Designing a minibinder against nucleoside 2-deoxyribosyltransferase

Our target was a bacterial nucleoside 2-deoxyribosyltransferase, an enzyme that moves deoxyribose between nucleobases.

This was its sequence: MSQRKKLFLAGPFKSLVNRKTGVMDHYEKQKLMKLISYFEDKGFAVHNAHKREGWGKDFMTPHECTAIDFAEISACDLFVAFPGSPPSPGTHIEIGWASALQKPIILLLEEGKDYAFLIQGLESMAPVTYMYYQEEADYLTKLEEMNL

The site lay mostly along a helical stretch from target His26 to Asp41, where charged and polar side chains surrounded Met33, with a loop residue, Trp55, nearby.

The binder began as these 76 residues, facing the site with two helices: HLTEEERQERIAYLEAAIRILHAILMGFWDQLSEVKAAPDSGSPAGKRRKAALNTEIDALDAILRAMMDELDELEQ

Co-folded model of the target and the binder:
């Protein structure tokens, strides 16, 4: 019996929070947890740095985060990322690692947004699938159409 | 309708309640992940546990969204 396939999920999770109330934090966390739950239903073991760090409760040093993220990306069978608009710099480094390691990559891009030049061209050297979604998180429907 | 004092008391209550309930909700998500990874996930007991957790998650999400909507209204 083989182990579950490993998925690394990267993207901006943190940036929309009104720190006074945490209101936007709840909405963004629920979107992320629904996406993680979707992939778990498909049989993946999902690694996500925001969930690992307790959504900000469990501090990790830059050295610890970098080492763990690289090791988990190196071990993953599928890399899925929101690069972000405006860009998430940490996620772009992780995309660079995944592409150099030739991992299967799904990039989740919002229609009508601008993305970095190298994100647009990444398919020229890496096994990338671009998934364009419209507002309101329709990416789950698009992912289901891929029949993962 | 509300005095300023009553408004501030309601805001403080909602902020505290949202924080607590959100933590509980994230705990339900953790439990759901654990059930999905367990060897007996596909058993009748595993399916019942996942269904119960999804029900709790949906219910608590709805409560939190309503509280956050009220908080937004009070802070306008």
């Amino acid at each position: 019996m083989s182990q579950r396939k490993k998925l690394f999920l990267a993207g901006p999770f943190k940036s929309l929070v009104n720190r006074k109330t945490g209101v936007m934090d709840h909405y963004e966390k629920q979107k992320l947890m629904k996406l993680i739950s979707y992939f778990e239903d498909k049989g993946f073991a999902v690694h996500n740095a925001h969930k690992r760090e307790g959504w900000g409760k469990d501090f990790m040093t830059p050295h610890e985060c970098t080492a763990i993220d690289f090791a988990e990306i190196s071990a993953c069978d599928l890399f899925v990322a929101f690069p972000g608009s405006p860009p998430s710099p940490g996620t772009h480094i992780e995309i660079g690692w995944a592409s150099a390691l030739q991992k299967p990559i799904i990039l989740l891009l919002e229609e009508g947004k601008d993305y970095a030049f190298l994100i647009q061209g990444l398919e020229s050297m890496a096994p990338v699938t671009y998934m364009y979604y419209q507002e309101e998180a329709d990416y789950l429907t698009k992912l289901e159409e891929m029949n993962l | 309708h509300l005095t300023e004092e009553e408004r501030q008391e309601r805001i403080a209550y909602l902020e505290a309640a949202i924080r607590i309930l959100h933590a509980i909700l994230m705990g339900f998500w953790d439990q759901l992940s654990e059930v999905k990874a367990a060897p007996d996930s596909g058993s009748p007991a595993g399916k019942r546990r996942k269904a119960a957790l999804n029900t709790e998650i949906d219910a608590l999400d709805a409560i939190l969204r309503a509280m956050m909507d009220e908080l937004d209204e009070l802070e306008q």

Every structure and every effect on binding here came from computation, and none from an experiment.

1. We began with binder lysine 36 to phenylalanine. On the first helix, the lysine hydrogen-bonded to target Ser37, lay against Glu40 and formed a salt bridge with Asp41. In this variant, the predicted interaction was greatly weakened. No reliable binding arrangement emerged, perhaps because this design depended on polar bonds that phenylalanine could not make.

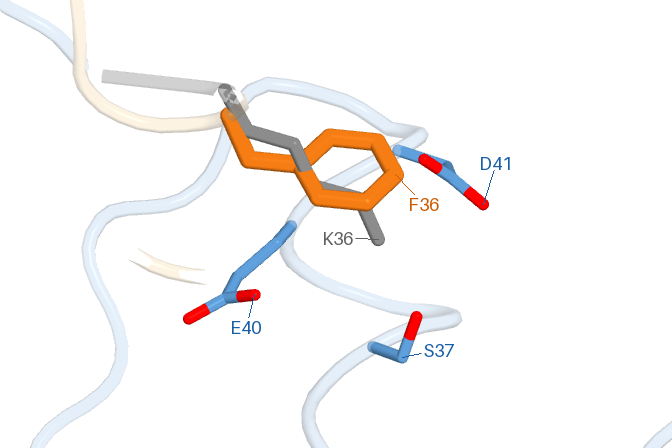
Binder lysine 36 to phenylalanine, overlaid on the earlier pose beside target Ser37, Glu40 and Asp41, with the old side chain gray, the new orange and target residues blue. The close-ups each come from a single predicted structure, whose polar contacts are dashed; the text goes by what most predictions agree on, which may be fewer bonds.

2. Next came binder tryptophan 29 to phenylalanine with aspartate 69 to asparagine. The tryptophan hydrogen-bonded to target Gln30 and rested against Gln30, Met33, Lys34 and Ser37; the aspartate grazed Tyr27. Modelled engagement of the target waned sharply. The binder's placement became uncertain, plausibly because the smaller ring lacked tryptophan's hydrogen-bond donor, though neither mutation was tested alone.

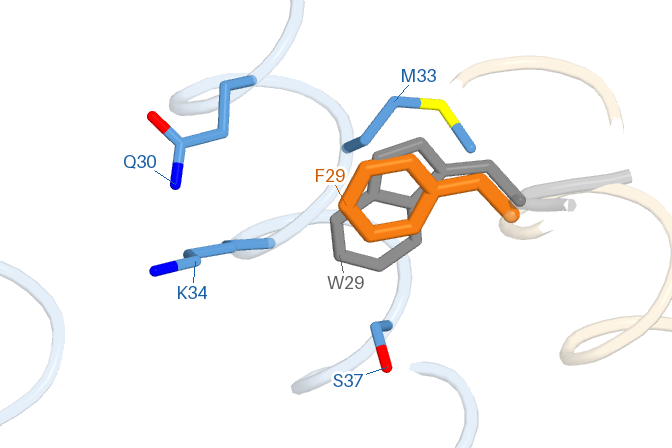
Binder tryptophan 29 to phenylalanine, with target Gln30, Met33, Lys34 and Ser37.

3. Binder leucine 32 to alanine shortened a side chain that only brushed target Ser37. This candidate was predicted to be a far weaker binder than the starting design. It found no convincing fit. So slight a contact hardly explained that; the leucine may have supported the binder's own fold.

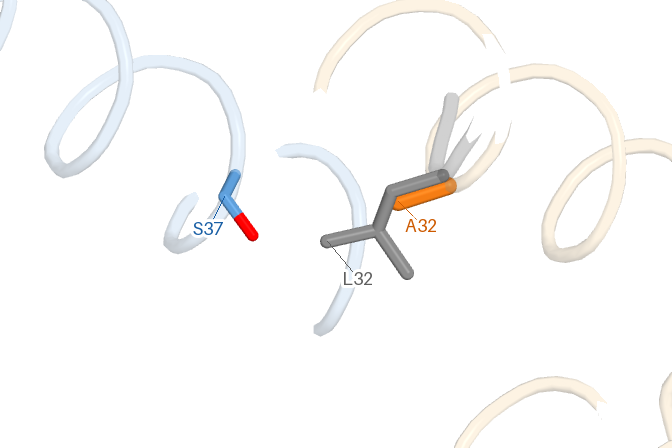
Binder leucine 32 to alanine, with target Ser37.

4. Binder tryptophan 29 to tyrosine and lysine 36 to serine replaced the hydrogen-bond partners of target Gln30 and Ser37, respectively. With both applied, computed binding was greatly reduced. The complex was poorly defined. Both replacements could hydrogen-bond, but perhaps lacked the necessary shape or reach.

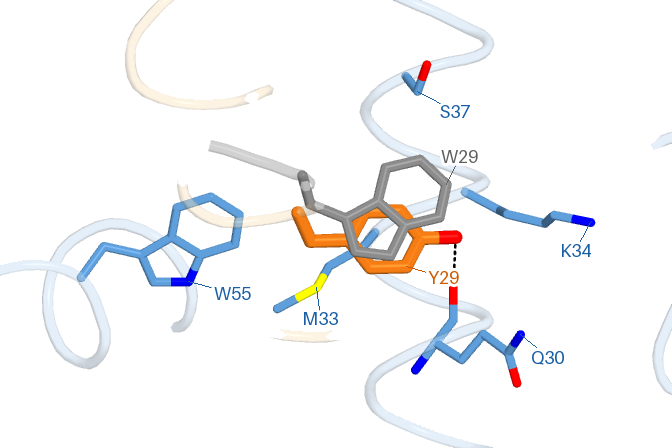
Binder tryptophan 29 to tyrosine, with target Gln30, Met33, Lys34, Ser37 and Trp55.

5. This candidate combined binder leucine 32 to phenylalanine, near target Ser37, with leucine 64 to phenylalanine, where the second helix leaned on target His26. Had these been adopted, the expected hold on the target would have been much weaker. No trustworthy pose resulted, and either ring may have crowded its surroundings.

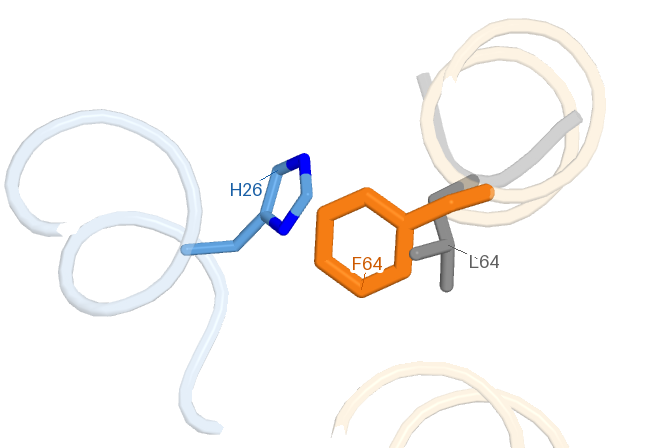
Binder leucine 64 to phenylalanine, overlaid on the earlier pose beside target His26.

6. Binder leucine 64 to isoleucine altered that same contact with target His26. Compared with the starting design, it was predicted to enhance affinity. Isoleucine still lay against His26, so its different branching presumably fitted better without adding bulk. This became the best design so far.

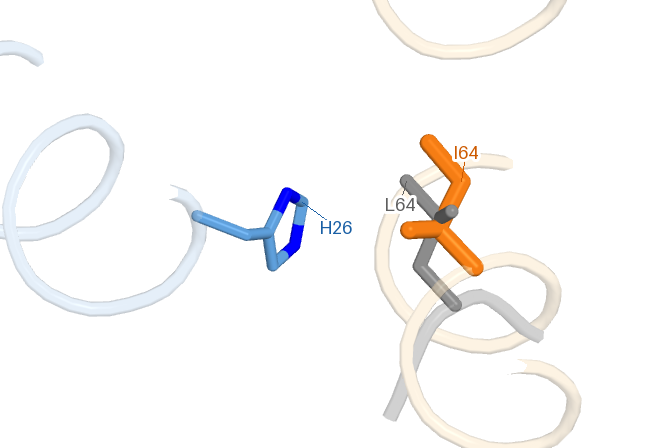
Binder leucine 64 to isoleucine, with target His26.

7. With Ile64 in place, binder lysine 36 to phenylalanine came up again. Here the lysine bonded to target Ser37 and paired with both Glu40 and Asp41. The variant's modelled interaction was severely weakened. It could not be placed reliably, suggesting that those polar links still mattered.

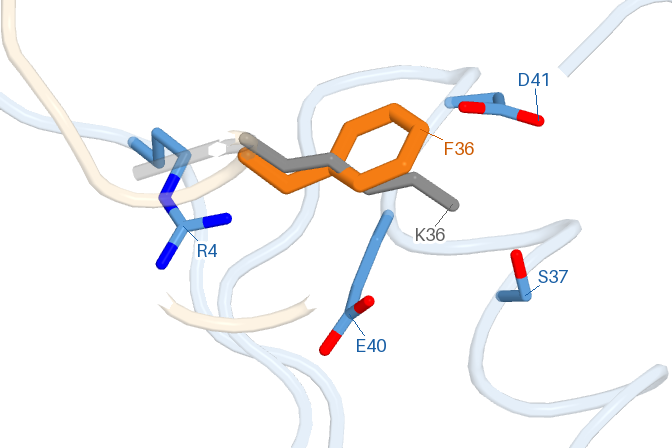
Binder lysine 36 to phenylalanine, overlaid on the earlier pose beside target Arg4, Ser37, Glu40 and Asp41.

8. Binder tryptophan 29 to valine exchanged the ring that bonded to target Gln30 and covered Met33, Lys34 and Ser37. Predicted engagement waned steeply. No clear binding mode remained, probably because little valine could neither span that surface nor donate the hydrogen bond.

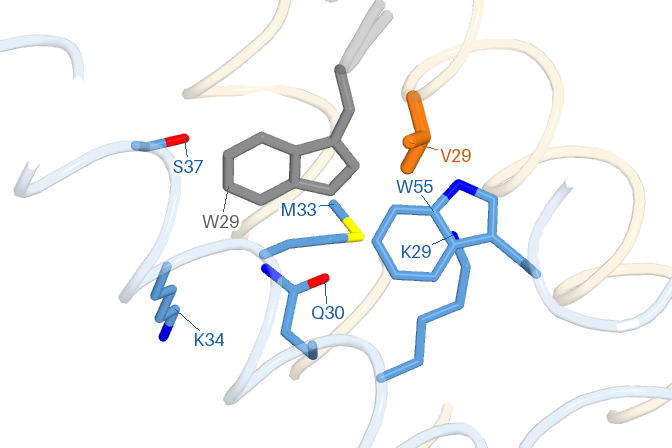
Binder tryptophan 29 to valine, with target residues including Gln30, Met33, Lys34 and Ser37.

9. Then came binder aspartate 30 to arginine and isoleucine 64 to glutamate. The aspartate skimmed target Lys51, while the isoleucine met His26. This was computed to be a much weaker binder than the best design so far. Its position was unresolved. Arginine may have repelled Lys51, or glutamate spoiled a nonpolar contact.

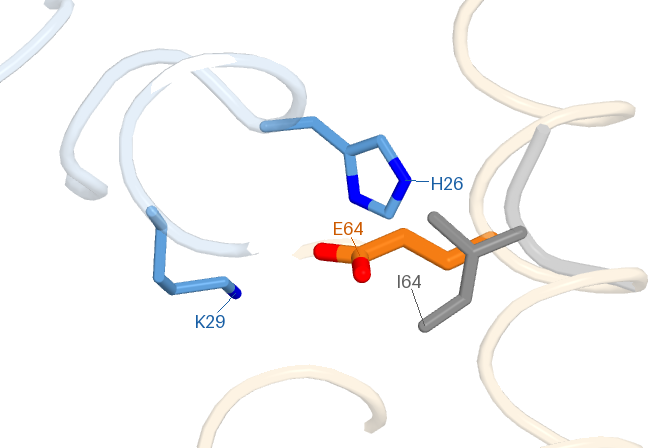
Binder isoleucine 64 to glutamate, with target His26 and Lys29.

10. Binder histidine 22 to aspartate replaced a first-helix ring that touched and hydrogen-bonded to target His26. With this mutation, predicted binding was enhanced. Asp22 instead formed a salt bridge with target Lys29. That pairing apparently outweighed the loss of other links, from binder Ser33, Lys36 and Met68 to target Lys51, the charge of Glu40, and Val23, respectively. Asp22 was carried forward alongside Ile64.

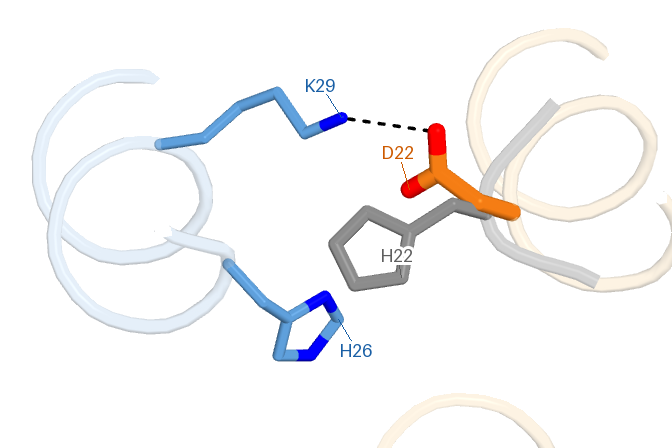
Binder histidine 22 to aspartate, with target His26 and Lys29.

11. On this background, binder lysine 36 to phenylalanine again replaced the partner of target Ser37, Glu40 and Asp41. With it adopted, the target was expected to be held more tightly. The ring lay across those same residues, binder Ser33 regained its bond to target Lys51, and binder Met68 left target Tyr27. Only Asp22 distinguished this from candidate 7, so its salt bridge may have anchored the binder enough for a broad ring contact to pay off. Phe36 was kept.

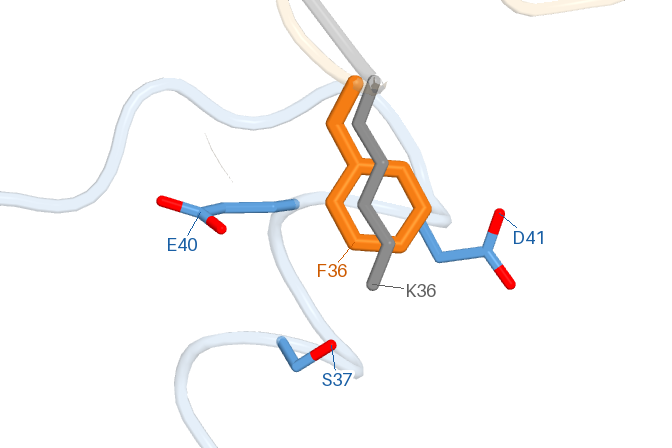
Binder lysine 36 to phenylalanine, with target Ser37, Glu40 and Asp41.

12. Binder phenylalanine 36 to lysine exchanged that ring contact, while threonine 55 to alanine changed a residue with no lasting target partner. Compared with the best design so far, the pair was predicted to reduce affinity. Lysine recovered its bonds to target Ser37 and Asp41, and Ala55 stayed uninvolved. The ring now seemed preferable, although the alanine may have contributed.

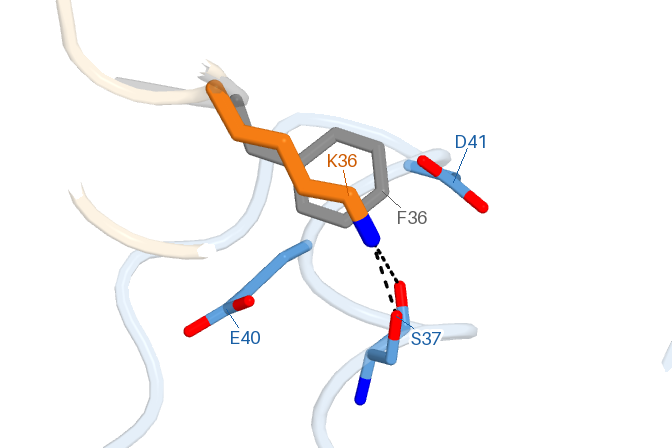
Binder phenylalanine 36 to lysine, with target Ser37, Glu40 and Asp41.

13. Binder glutamate 15 to tryptophan came with aspartate 22 to glutamate. Glu15 by now had no regular contact, while Asp22 paired with target Lys29. In this variant, the computed interaction was greatly weakened. Trp15 met target Thr21, and Glu22 kept the salt bridge and bonded to target His26, but the binder shifted. Either larger side chain may have displaced it, despite the added contacts.

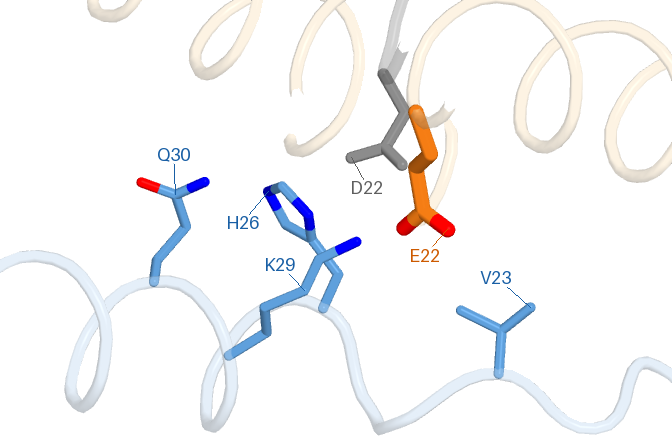
Binder aspartate 22 to glutamate, with target Val23, His26, Lys29 and Gln30.

14. On the binder's second helix, methionine 68 to leucine accompanied aspartate 69 to glycine. The methionine rested on target His26; the aspartate had no persistent partner. Modelled engagement intensified. Leu68 still met His26 and Gly69 made no consistent contact, leaving the gain unexplained, though the less flexible leucine might have fitted better. Both mutations were carried forward.

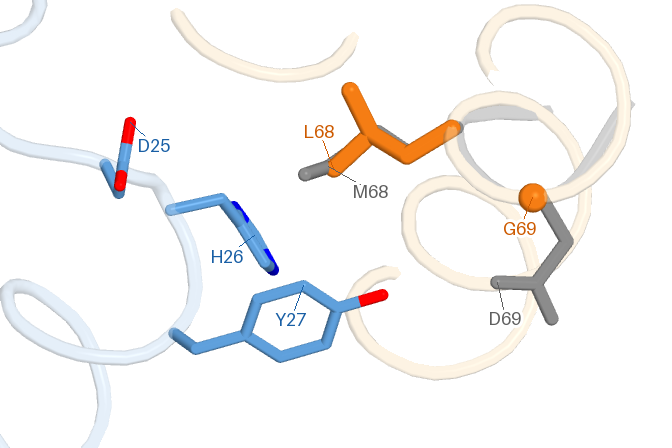
Binder methionine 68 to leucine and aspartate 69 to glycine, with target Asp25, His26 and Tyr27.

15. This candidate carried binder glutamate 15 to leucine and aspartate 61 to lysine. Glu15 was largely free of the target, whereas Asp61 hydrogen-bonded to target His26. It was predicted to be a far weaker binder than the best design so far. No dependable complex emerged. Reversing the charge beside His26 was the likelier cause, though it was not tested separately.

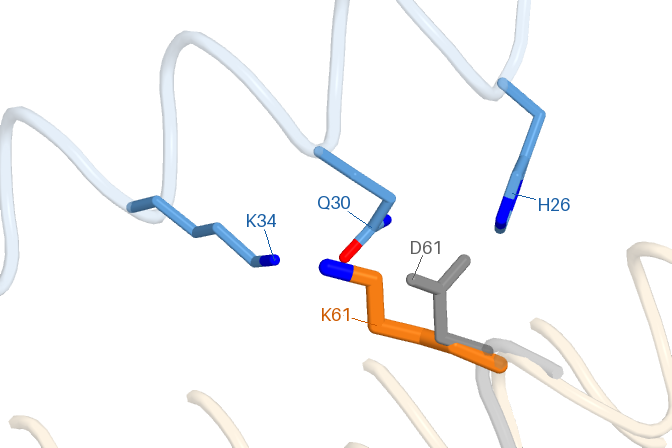
Binder aspartate 61 to lysine, overlaid on the earlier pose beside target His26, Gln30 and Lys34.

16. Binder glutamate 75 to glycine removed a side chain that scarcely reached target Lys20. It was predicted to leave affinity about the same. Glycine made no sustained contact, suggesting that this helix end contributed little. The mutation was not kept.

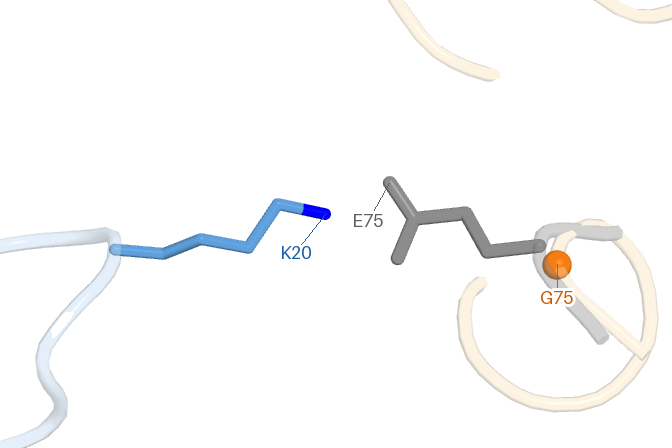
Binder glutamate 75 to glycine, with target Lys20.

The overall best was candidate 14, carrying binder Asp22, Phe36, Ile64, Leu68 and Gly69. Its interface was modelled with confidence, and its predicted binding was far better than at the start.

This was its sequence: HLTEEERQERIAYLEAAIRILDAILMGFWDQLSEVFAAPDSGSPAGKRRKAALNTEIDALDAIIRAMLGELDELEQ

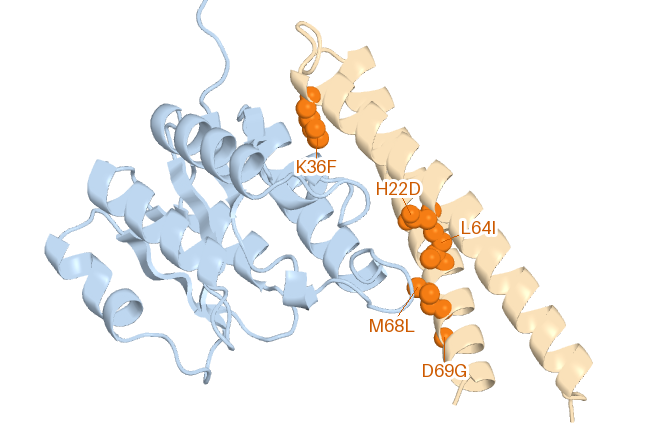
The whole final complex, with the target pale blue, the binder pale orange and side chains that differ from the start as orange spheres.

So what did this target want? On the binder's first helix, the predictions favored tryptophan at 29, bonding to target Gln30 and covering Met33, Lys34 and Ser37, and a short acidic side chain at 22, facing target Lys29. They favored phenylalanine at 36, but only once Asp22 was present. Binder Met26, against target Lys29, Met33 and Trp55, and binder Ser33, bonded to target Glu40, completed that face but were never varied.

On the second helix, the predictions favored surrounding target His26 with the hydrogen-bonding Asp61 and the medium-sized nonpolar Ile64 and Leu68, the last tested only alongside Gly69. Binder Arg65, also never varied, lay against target Tyr27.

They disfavored shrinking binder Trp29 or Leu32. Less certainly, because those mutations came in pairs, they also disfavored a longer acid at 22, positive charge at 30 or 61, and a ring or negative charge at 64.